Researcher: The site on this bacterial GAF domain-containing protein mixes oily side chains on strands with charged and polar ones in loops. How does a 93-residue minibinder cover the first kind without stranding the second away from water?

The target sequence: MLTHANAVTTFRQLLRTKGVRAALGFLNSISTHRFTALFRFEGGTLRNLHLIDRENPRVERCPDLPVLESYCVYVRNSAKPFLVDDSLHDERVEGHPKRQVVQSYCGVPLINVDGTLFGTICHFDFKPIPFTRDEAFLLDEVAPLLIEAIQATEWYPEIG

The starting binder: SMSRAERRREAERKAAELLKKLEEAVKRKDVKEAQKIIEQIVKEAKGFKDVGRKALEEAKKIIEENAKTEEEIENAGMLKFVVSMMEGNVANQ

Predicted complex (target, then binder):
């Protein structure tokens, strides 16, 4: 059984030896949710840097989208984690354009060393799959490691 | 007024038209237009889940058949995510 400490250690090792996408693949492999995604905030646009889809491993990205059309808007506005176990029974997302299709989501902020918001790391699914506390904490624990790895490599997306 | 059978046939005709436009957009590498077309397929098939589902399966074939270069393969991945999202939309109706 994989403990939190073992999961963080494995994630850090993969980041260092195999890179960001491999580390995200590991996170997805121990999540109950179909998708894991890394997004960057670019004004009102959410730019997808990596997408892991366990049902379609050859899919590597989703299209950029308005921040307002993603639950990542709630992470941007609060600079804190946002978690929805079942969108259809959560009043906070009533009226959101993705409420009917993205039915579970856990996203945490990726914060640069200067305190600005870089983006989000998230798990989500088209089904209402509840997150355990451990799953949410793991995302929060690995977020600083992701920022560190991004800064230590040439992995900054070009701003067009 | 149109009967249910007539509305179904109209949905099938519109899906076929949209699939032709999708192929053109995919060949032009116009991911934004291709995404809009895939979303429109679901809107035009509202009320006829089997029409929507079949059209989305055809969209996947079109996307995959036109992915030869690295850029086209990357575009195909993004569009397959869009199809997956629309399949979820149809299933949740």
């Amino acid at each position: 059984m994989l403990t939190h400490a073992n999961a963080v250690t494995t994630f850090r090792q993969l980041l260092r030896t195999k890179g960001v996408r491999a580390a995200l693949g590991f996170l997805n492999s121990i999540s109950t949710h179909r998708f894991t995604a890394l997004f960057r905030f670019e004004g009102g646009t959410l730019r997808n840097l990596h997408l892991i889809d366990r049902e379609n491993p050859r899919v590597e990205r989703c299209p950029d989208l308005p921040v307002l059309e993603s639950y990542c808007v709630y992470v941007r506005n609060s600079a804190k984690p946002f978690l929805v176990d079942d969108s259809l029974h959560d009043e906070r997302v009533e009226g959101h354009p993705k409420r009917q299709v993205v039915q579970s989501y856990c996203g945490v902020p990726l914060i640069n060393v200067d305190g600005t918001l870089f983006g989000t790391i998230c798990h989500f699914d088209f089904k209402p799959i509840p997150f355990t506390r451990d799953e949410a904490f793991l995302l929060d624990e690995v977020a600083p490691l992701l920022i560190e790895a991004i800064q230590a490599t040439e992995w900054y997306p070009e701003i067009g | 007024s149109m009967s249910r059978a007539e509305r179904r046939r109209e949905a099938e005709r519109k899906a076929a038209e949209l699939l032709k436009k999708l192929e053109e957009a995919v060949k032009r590498k116009d991911v934004k237009e291709a995404q809009k077309i895939i979303e429109q397929i679901v809107k035009e098939a509202k009320g006829f889940k089997d029409v929507g589902r079949k059209a989305l399966e055809e969209a996947k074939k079109i996307i995959e058949e036109n992915a030869k270069t690295e850029e086209e393969i990357e575009n195909a991945g993004m569009l397959k995510f869009v199809v997956s999202m629309m399949e979820g939309n149809v299933a949740n109706q």

Modeller: Every structure and outcome here is a computed prediction, not a measurement. Mutated positions belong to the binder, in its fourth helix unless stated, and the residues they touch belong to the target. Each variant is compared with the parent sequence, the best so far.

Researcher: S84 hydrogen-bonds to R34, N89 rests on V101, and N92 bonds to the Q100 backbone. Do S to E at position 84, N to H at 89 and N to V at 92 qualify as a predicted improvement?

Modeller: They don't; predicted binding goes down. E84 forms a salt bridge with R34, H89 stays on V101, and V92 leans against Q100. Valine's side chain cannot hydrogen-bond, and that loss may outweigh the new charge pair.

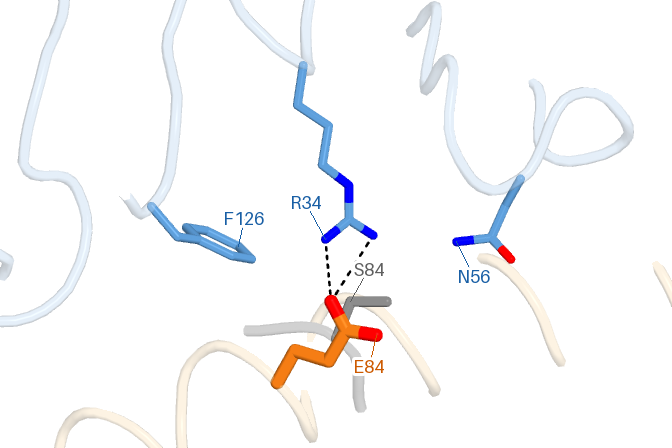
S to E at binder position 84 near R34, N56 and F126, with old side chains gray, new ones orange and target residues blue. In every panel, a dashed line is a polar contact in that particular model; only those that persist from model to model count as bonds in the text.

Researcher: E74 pairs with R61, and F81 nestles among F35, L51, C62 and F124. With E to P at position 74 and F to Y at 81, is the modelled binder stronger or weaker?

Modeller: Much weaker, with no reliable placement on the target. Proline removes the charge and tends to disrupt helices, so it is a plausible culprit, but the tyrosine's effect cannot be separated.

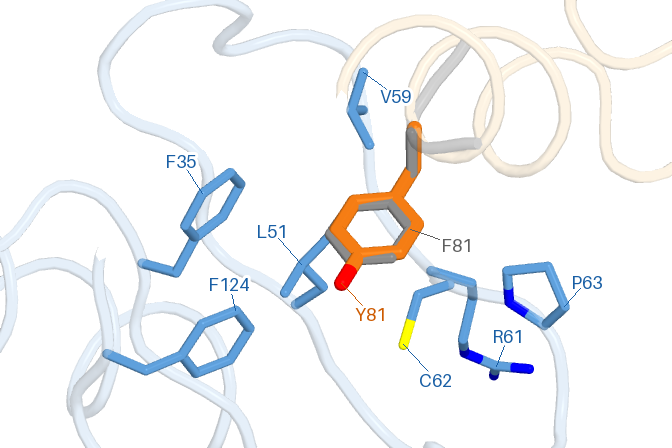
F to Y at position 81, with target F35, L51, C62 and F124.

Researcher: G77 grazes V59 and R61, M85 lies against K98, V101 and F126, and G88 brushes V101. Is G to A at position 77, M to R at 85 and G to D at 88 predicted to give the better binder?

Modeller: No, predicted far worse, and the docking becomes uncertain. Two charges arrive beside a largely oily patch, with arginine possibly repelled by the target's K98.

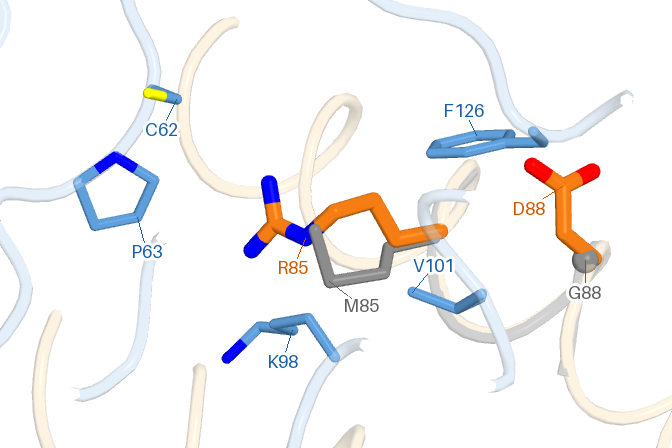
M to R at position 85 and G to D at 88, laid onto the parent's pose near target K98, V101 and F126.

Researcher: M78 covers R61, C62 and P63. Do G to M at position 77, M to I at 78 and N to F at 92 weaken or strengthen the predicted grip?

Modeller: They weaken it greatly, leaving no trustworthy arrangement. Methionine may crowd the loop that glycine just cleared, branched isoleucine may fit poorly, and phenylalanine cannot make asparagine's backbone bond.

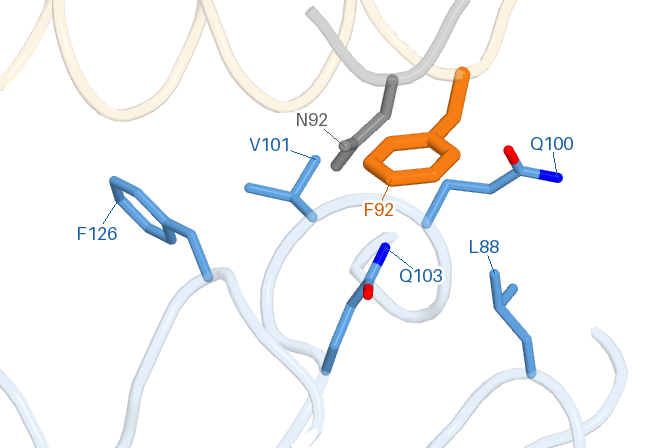
N to F at position 92, with target Q100, V101, Q103 and F126.

Researcher: Q35, in the binder's second helix, rests on P63. Do Q to R at position 35, F to M at 81 and N to Q at 92 weaken or strengthen computed binding?

Modeller: They weaken it sharply, and no convincing complex emerges. Losing the flat ring from the hydrophobic pocket could explain it, though either accompanying mutation may contribute.

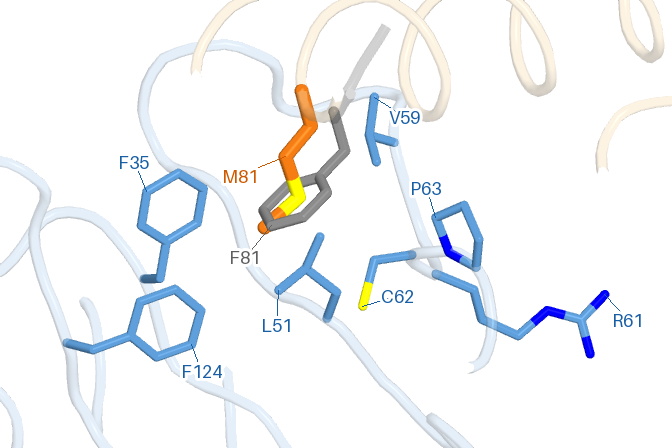
F to M at position 81, with target F35, L51, C62 and F124.

Researcher: E64, in the third helix, has no steady partner, and K80 lies on V59. Do E to D at position 64 and K to F at 80 count as a predicted gain?

Modeller: They do; predicted binding rises greatly, and this becomes the parent sequence. D64 forms a salt bridge with R58 while F80 packs against the same arginine. Arginine suits both an acid and an aromatic face, and removing lysine may also ease repulsion. The pair shares the credit.

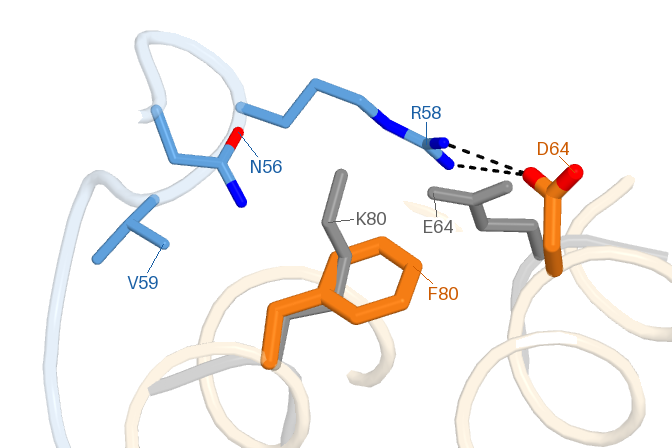
K to F at position 80 and E to D at 64, with target N56, R58 and V59.

Researcher: Q35 meets P63, F80 meets R58, and S84 bonds to R34. Would Q to N at position 35, F to L at 80 and S to N at 84 be predicted stronger or weaker?

Modeller: Far weaker. N35 hardly reaches P63, L80 only skims R58 and V59, and N84 sits loosely among R34, D53, N56 and F126. Replacing three definite contacts with glancing ones probably explains it.

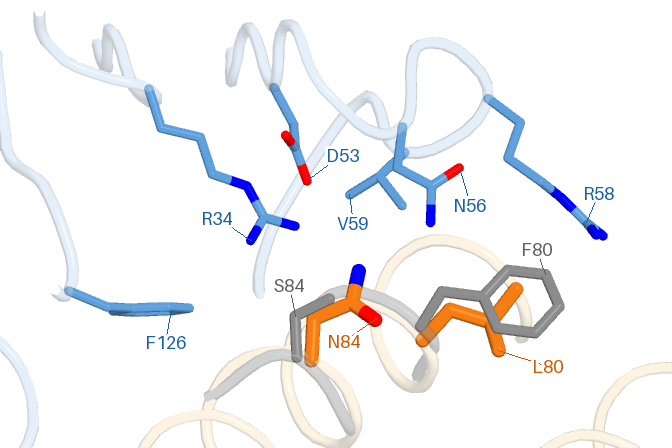
S to N at position 84 and F to L at 80, with target R34, D53, N56 and R58.

Researcher: From those same contacts with R58 and R34, is F to Y at position 80 with S to G at 84 predicted better?

Modeller: No, predicted much worse. Y80 still lies on R58, while G84 loses the R34 bond and only brushes F126. Glycine may loosen the helix, though a cost from tyrosine's hydroxyl remains possible.

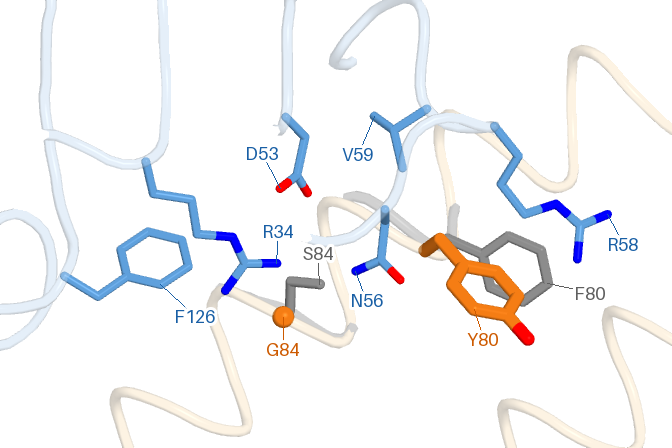
F to Y at position 80 and S to G at 84, with target R34, R58 and F126.

Researcher: G77 skims R58, V59 and R61, beside M78 on R61, C62 and P63. What do G to S at position 77 and M to A at 78 do to the modelled grip?

Modeller: They weaken it. S77 hydrogen-bonds to the backbone of R58, E60 and R61, but A78 reaches only P63. The new bonds apparently do not repay the lost packing.

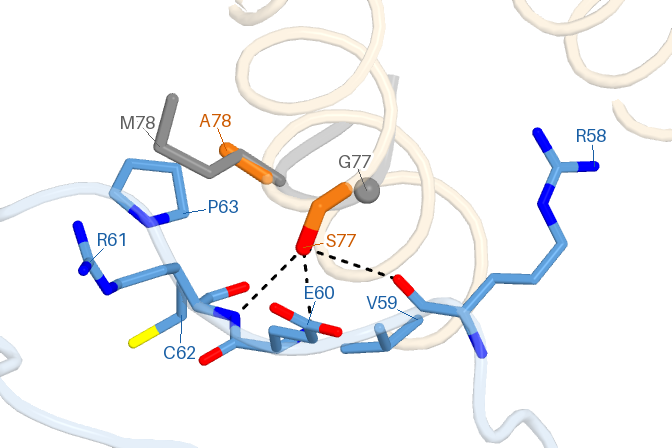
M to A at position 78 and G to S at 77, with the target loop from R58 to P63.

Researcher: D64 pairs with R58, F81 occupies the pocket, and N92 holds the Q100 backbone. Do D to E at position 64, F to L at 81 and N to Y at 92 weaken or strengthen predicted binding?

Modeller: They weaken it severely, with no dependable binding position. Glutamate had no steady partner here before, leucine may underfill the pocket, and tyrosine lacks asparagine's amide.

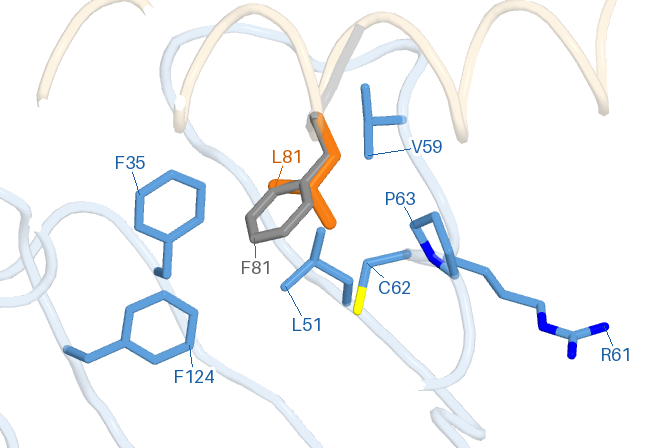
F to L at position 81, with target F35, L51, C62 and F124.

Researcher: S84 bonds to R34, and N89 now only grazes V101. Do S to A at position 84 and N to Y at 89 qualify as a computed improvement?

Modeller: They qualify; predicted binding goes up, and both enter the parent sequence. A84 lightly touches R34 and F126, while Y89 packs against Q100 and V101. The serine bond is therefore dispensable in this combination. Alanine's preference for helices and tyrosine's broader surface may both help.

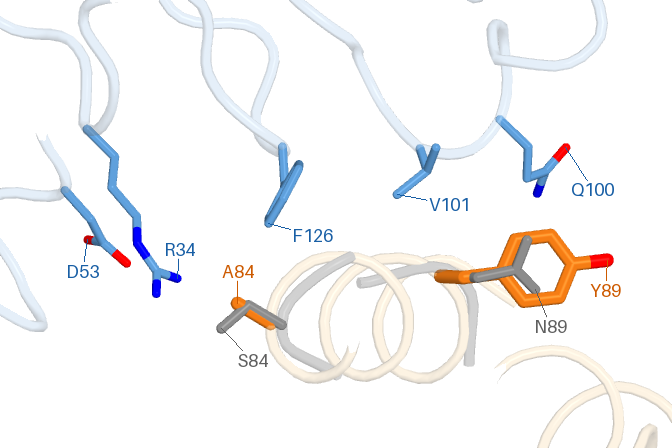
S to A at position 84 and N to Y at 89, with target R34, Q100, V101 and F126.

Researcher: F80 lies on R58 and F81 in the pocket. Would you expect F to E at position 80 with F to H at 81 to bind more strongly or weakly?

Modeller: More weakly, by prediction. E80 gains a hydrogen bond to N56 and a salt bridge with R58. H81 keeps F35, L51 and C62 but loses F124. A smaller, more polar ring probably suits this pocket less, and exposed polar contacts may not compensate.

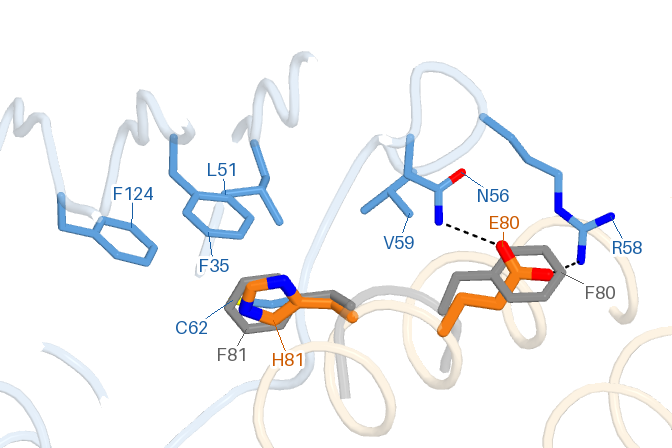
F to H at position 81 and F to E at 80, with target F35, L51, N56, R58 and F124.

Researcher: V31, in the second helix, just reaches P63. Is V to A at position 31, with F to L at the pocket position 81, the better predicted binder?

Modeller: No, predicted far worse, without a credible docked structure. Both leucine variants fare this way, which suggests the ring matters, although trimming valine could also disturb the binder's own packing.

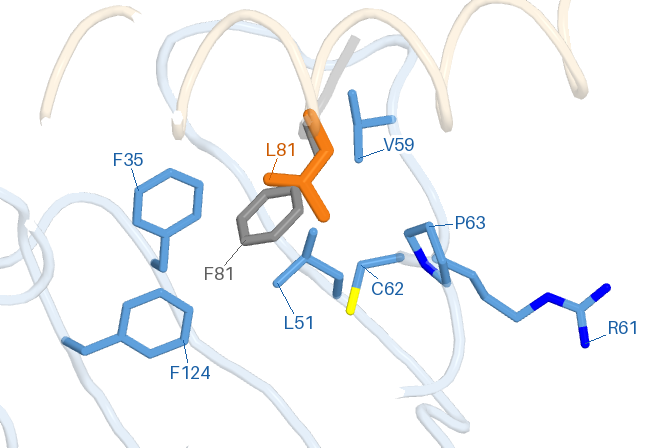
F to L at position 81, with target F35, L51, V59, C62 and F124.

Researcher: M78 spans R61 to P63, and G88 skims V101 and F126. Do M to Y at position 78 and G to L at 88 tighten or loosen the predicted grip?

Modeller: They loosen it greatly, and the placement is unresolved. Both add bulk where the helix runs close to the target, so crowding is a reasonable guess.

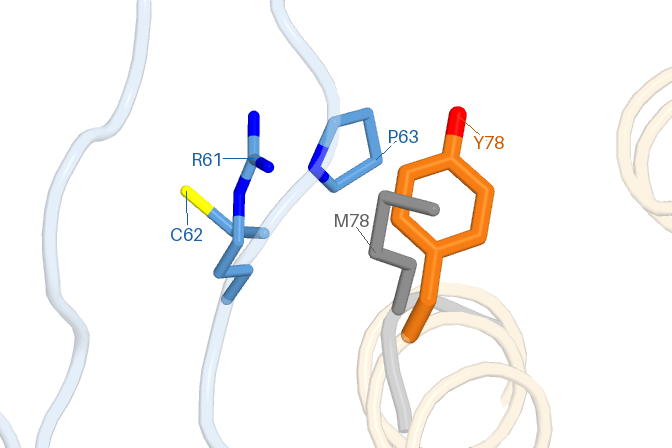
M to Y at position 78, with target R61, C62 and P63.

Researcher: G52, in the third helix, has no steady contact, F81 sits in the pocket, and Y89 covers Q100 and V101. Do G to A at position 52, F to Y at 81 and Y to L at 89 weaken or strengthen modelled binding?

Modeller: They strengthen it, and all three join the parent sequence. Y81 keeps phenylalanine's partners and adds V59 and F126. L89 retains Q100 and V101, while A52 still lacks a steady partner but may stabilize its helix. Fuller pocket packing is a plausible reason. Tyrosine's earlier poor showing may therefore reflect the accompanying proline, though the background differs too.

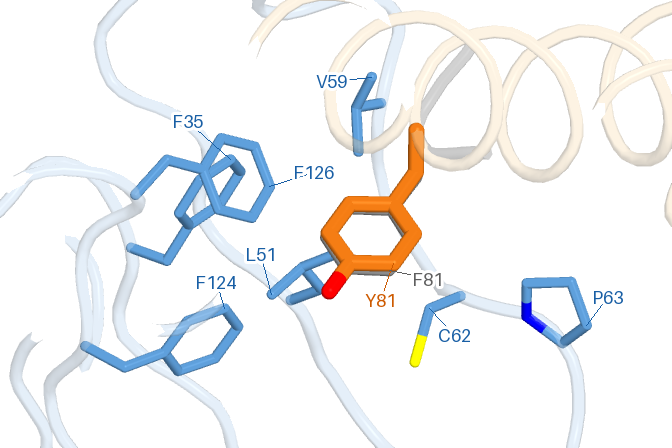
F to Y at position 81, with target F35, L51, V59, C62, F124 and F126.

Researcher: M78 lies along R61 to P63, and A84 brushes R34 and F126. Do M to Q at position 78 and A to V at 84 make the cut as a predicted gain?

Modeller: They don't; computed binding falls. Q78 keeps the same partners, V84 presses on F126, and F80 picks up N56, but Y81 loses F124. Valine may nudge the helix, or polar glutamine may suit the loop less.

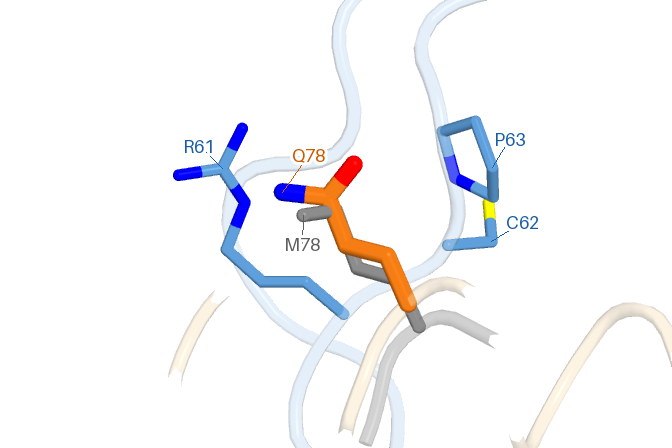
M to Q at position 78, with target R61, C62 and P63.

Researcher: D64 pairs with R58, and M78 covers R61 to P63. Are D to G at position 64 and M to A at 78 predicted to make a stronger or weaker binder?

Modeller: Much weaker. G64 has no lasting contact, A78 keeps only P63, and the salt bridge between binder E74 and target R61 also disappears. Both arginines lose their acidic partners, which likely releases this loop.

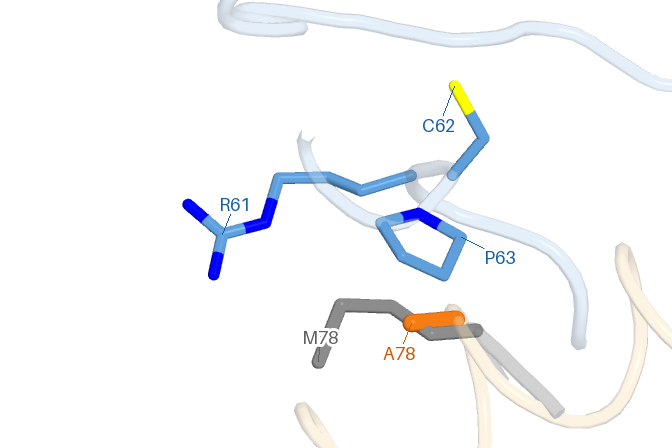
M to A at position 78, with target R61, C62 and P63.

Researcher: Which design is best overall?

Modeller: The one carrying A52, D64, F80, Y81, A84 and L89. It is predicted to bind far better than the start, with a confidently modelled interface.

Its sequence: SMSRAERRREAERKAAELLKKLEEAVKRKDVKEAQKIIEQIVKEAKGFKDVARKALEEAKKIIDENAKTEEEIENAGMLFYVVAMMEGLVANQ

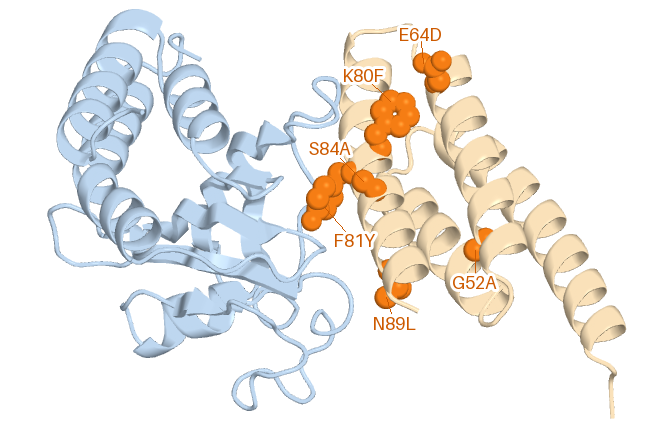
The whole final complex, with the target pale blue, the binder pale orange and side chains that differ from the start as orange spheres.

Researcher: What does this target want from a binder?

Modeller: The predictions favor tyrosine or phenylalanine at binder position 81, in the pocket of target F35, L51, C62 and F124. Flanking it, they favor flexible, hydrophobic methionines: M78 along target R61 to P63, and M85 against K98, V101 and F126. The target's R58 suits a short acid at 64 with phenylalanine at 80, and its R61 an acid at 74. Binder Q35 and V82 cover target P63, alanine suits 84, leucine or tyrosine at 89 covers Q100 and V101, and asparagine at 92 bonds to the target backbone.

Since mutations come in groups, these preferences are inferences. The predictions argue against losing the ring at 81, shrinking 78, enlarging the glycines at 77 and 88, putting proline or further glycine in the contact helix, and trading hydrophobic packing for extra polar contacts.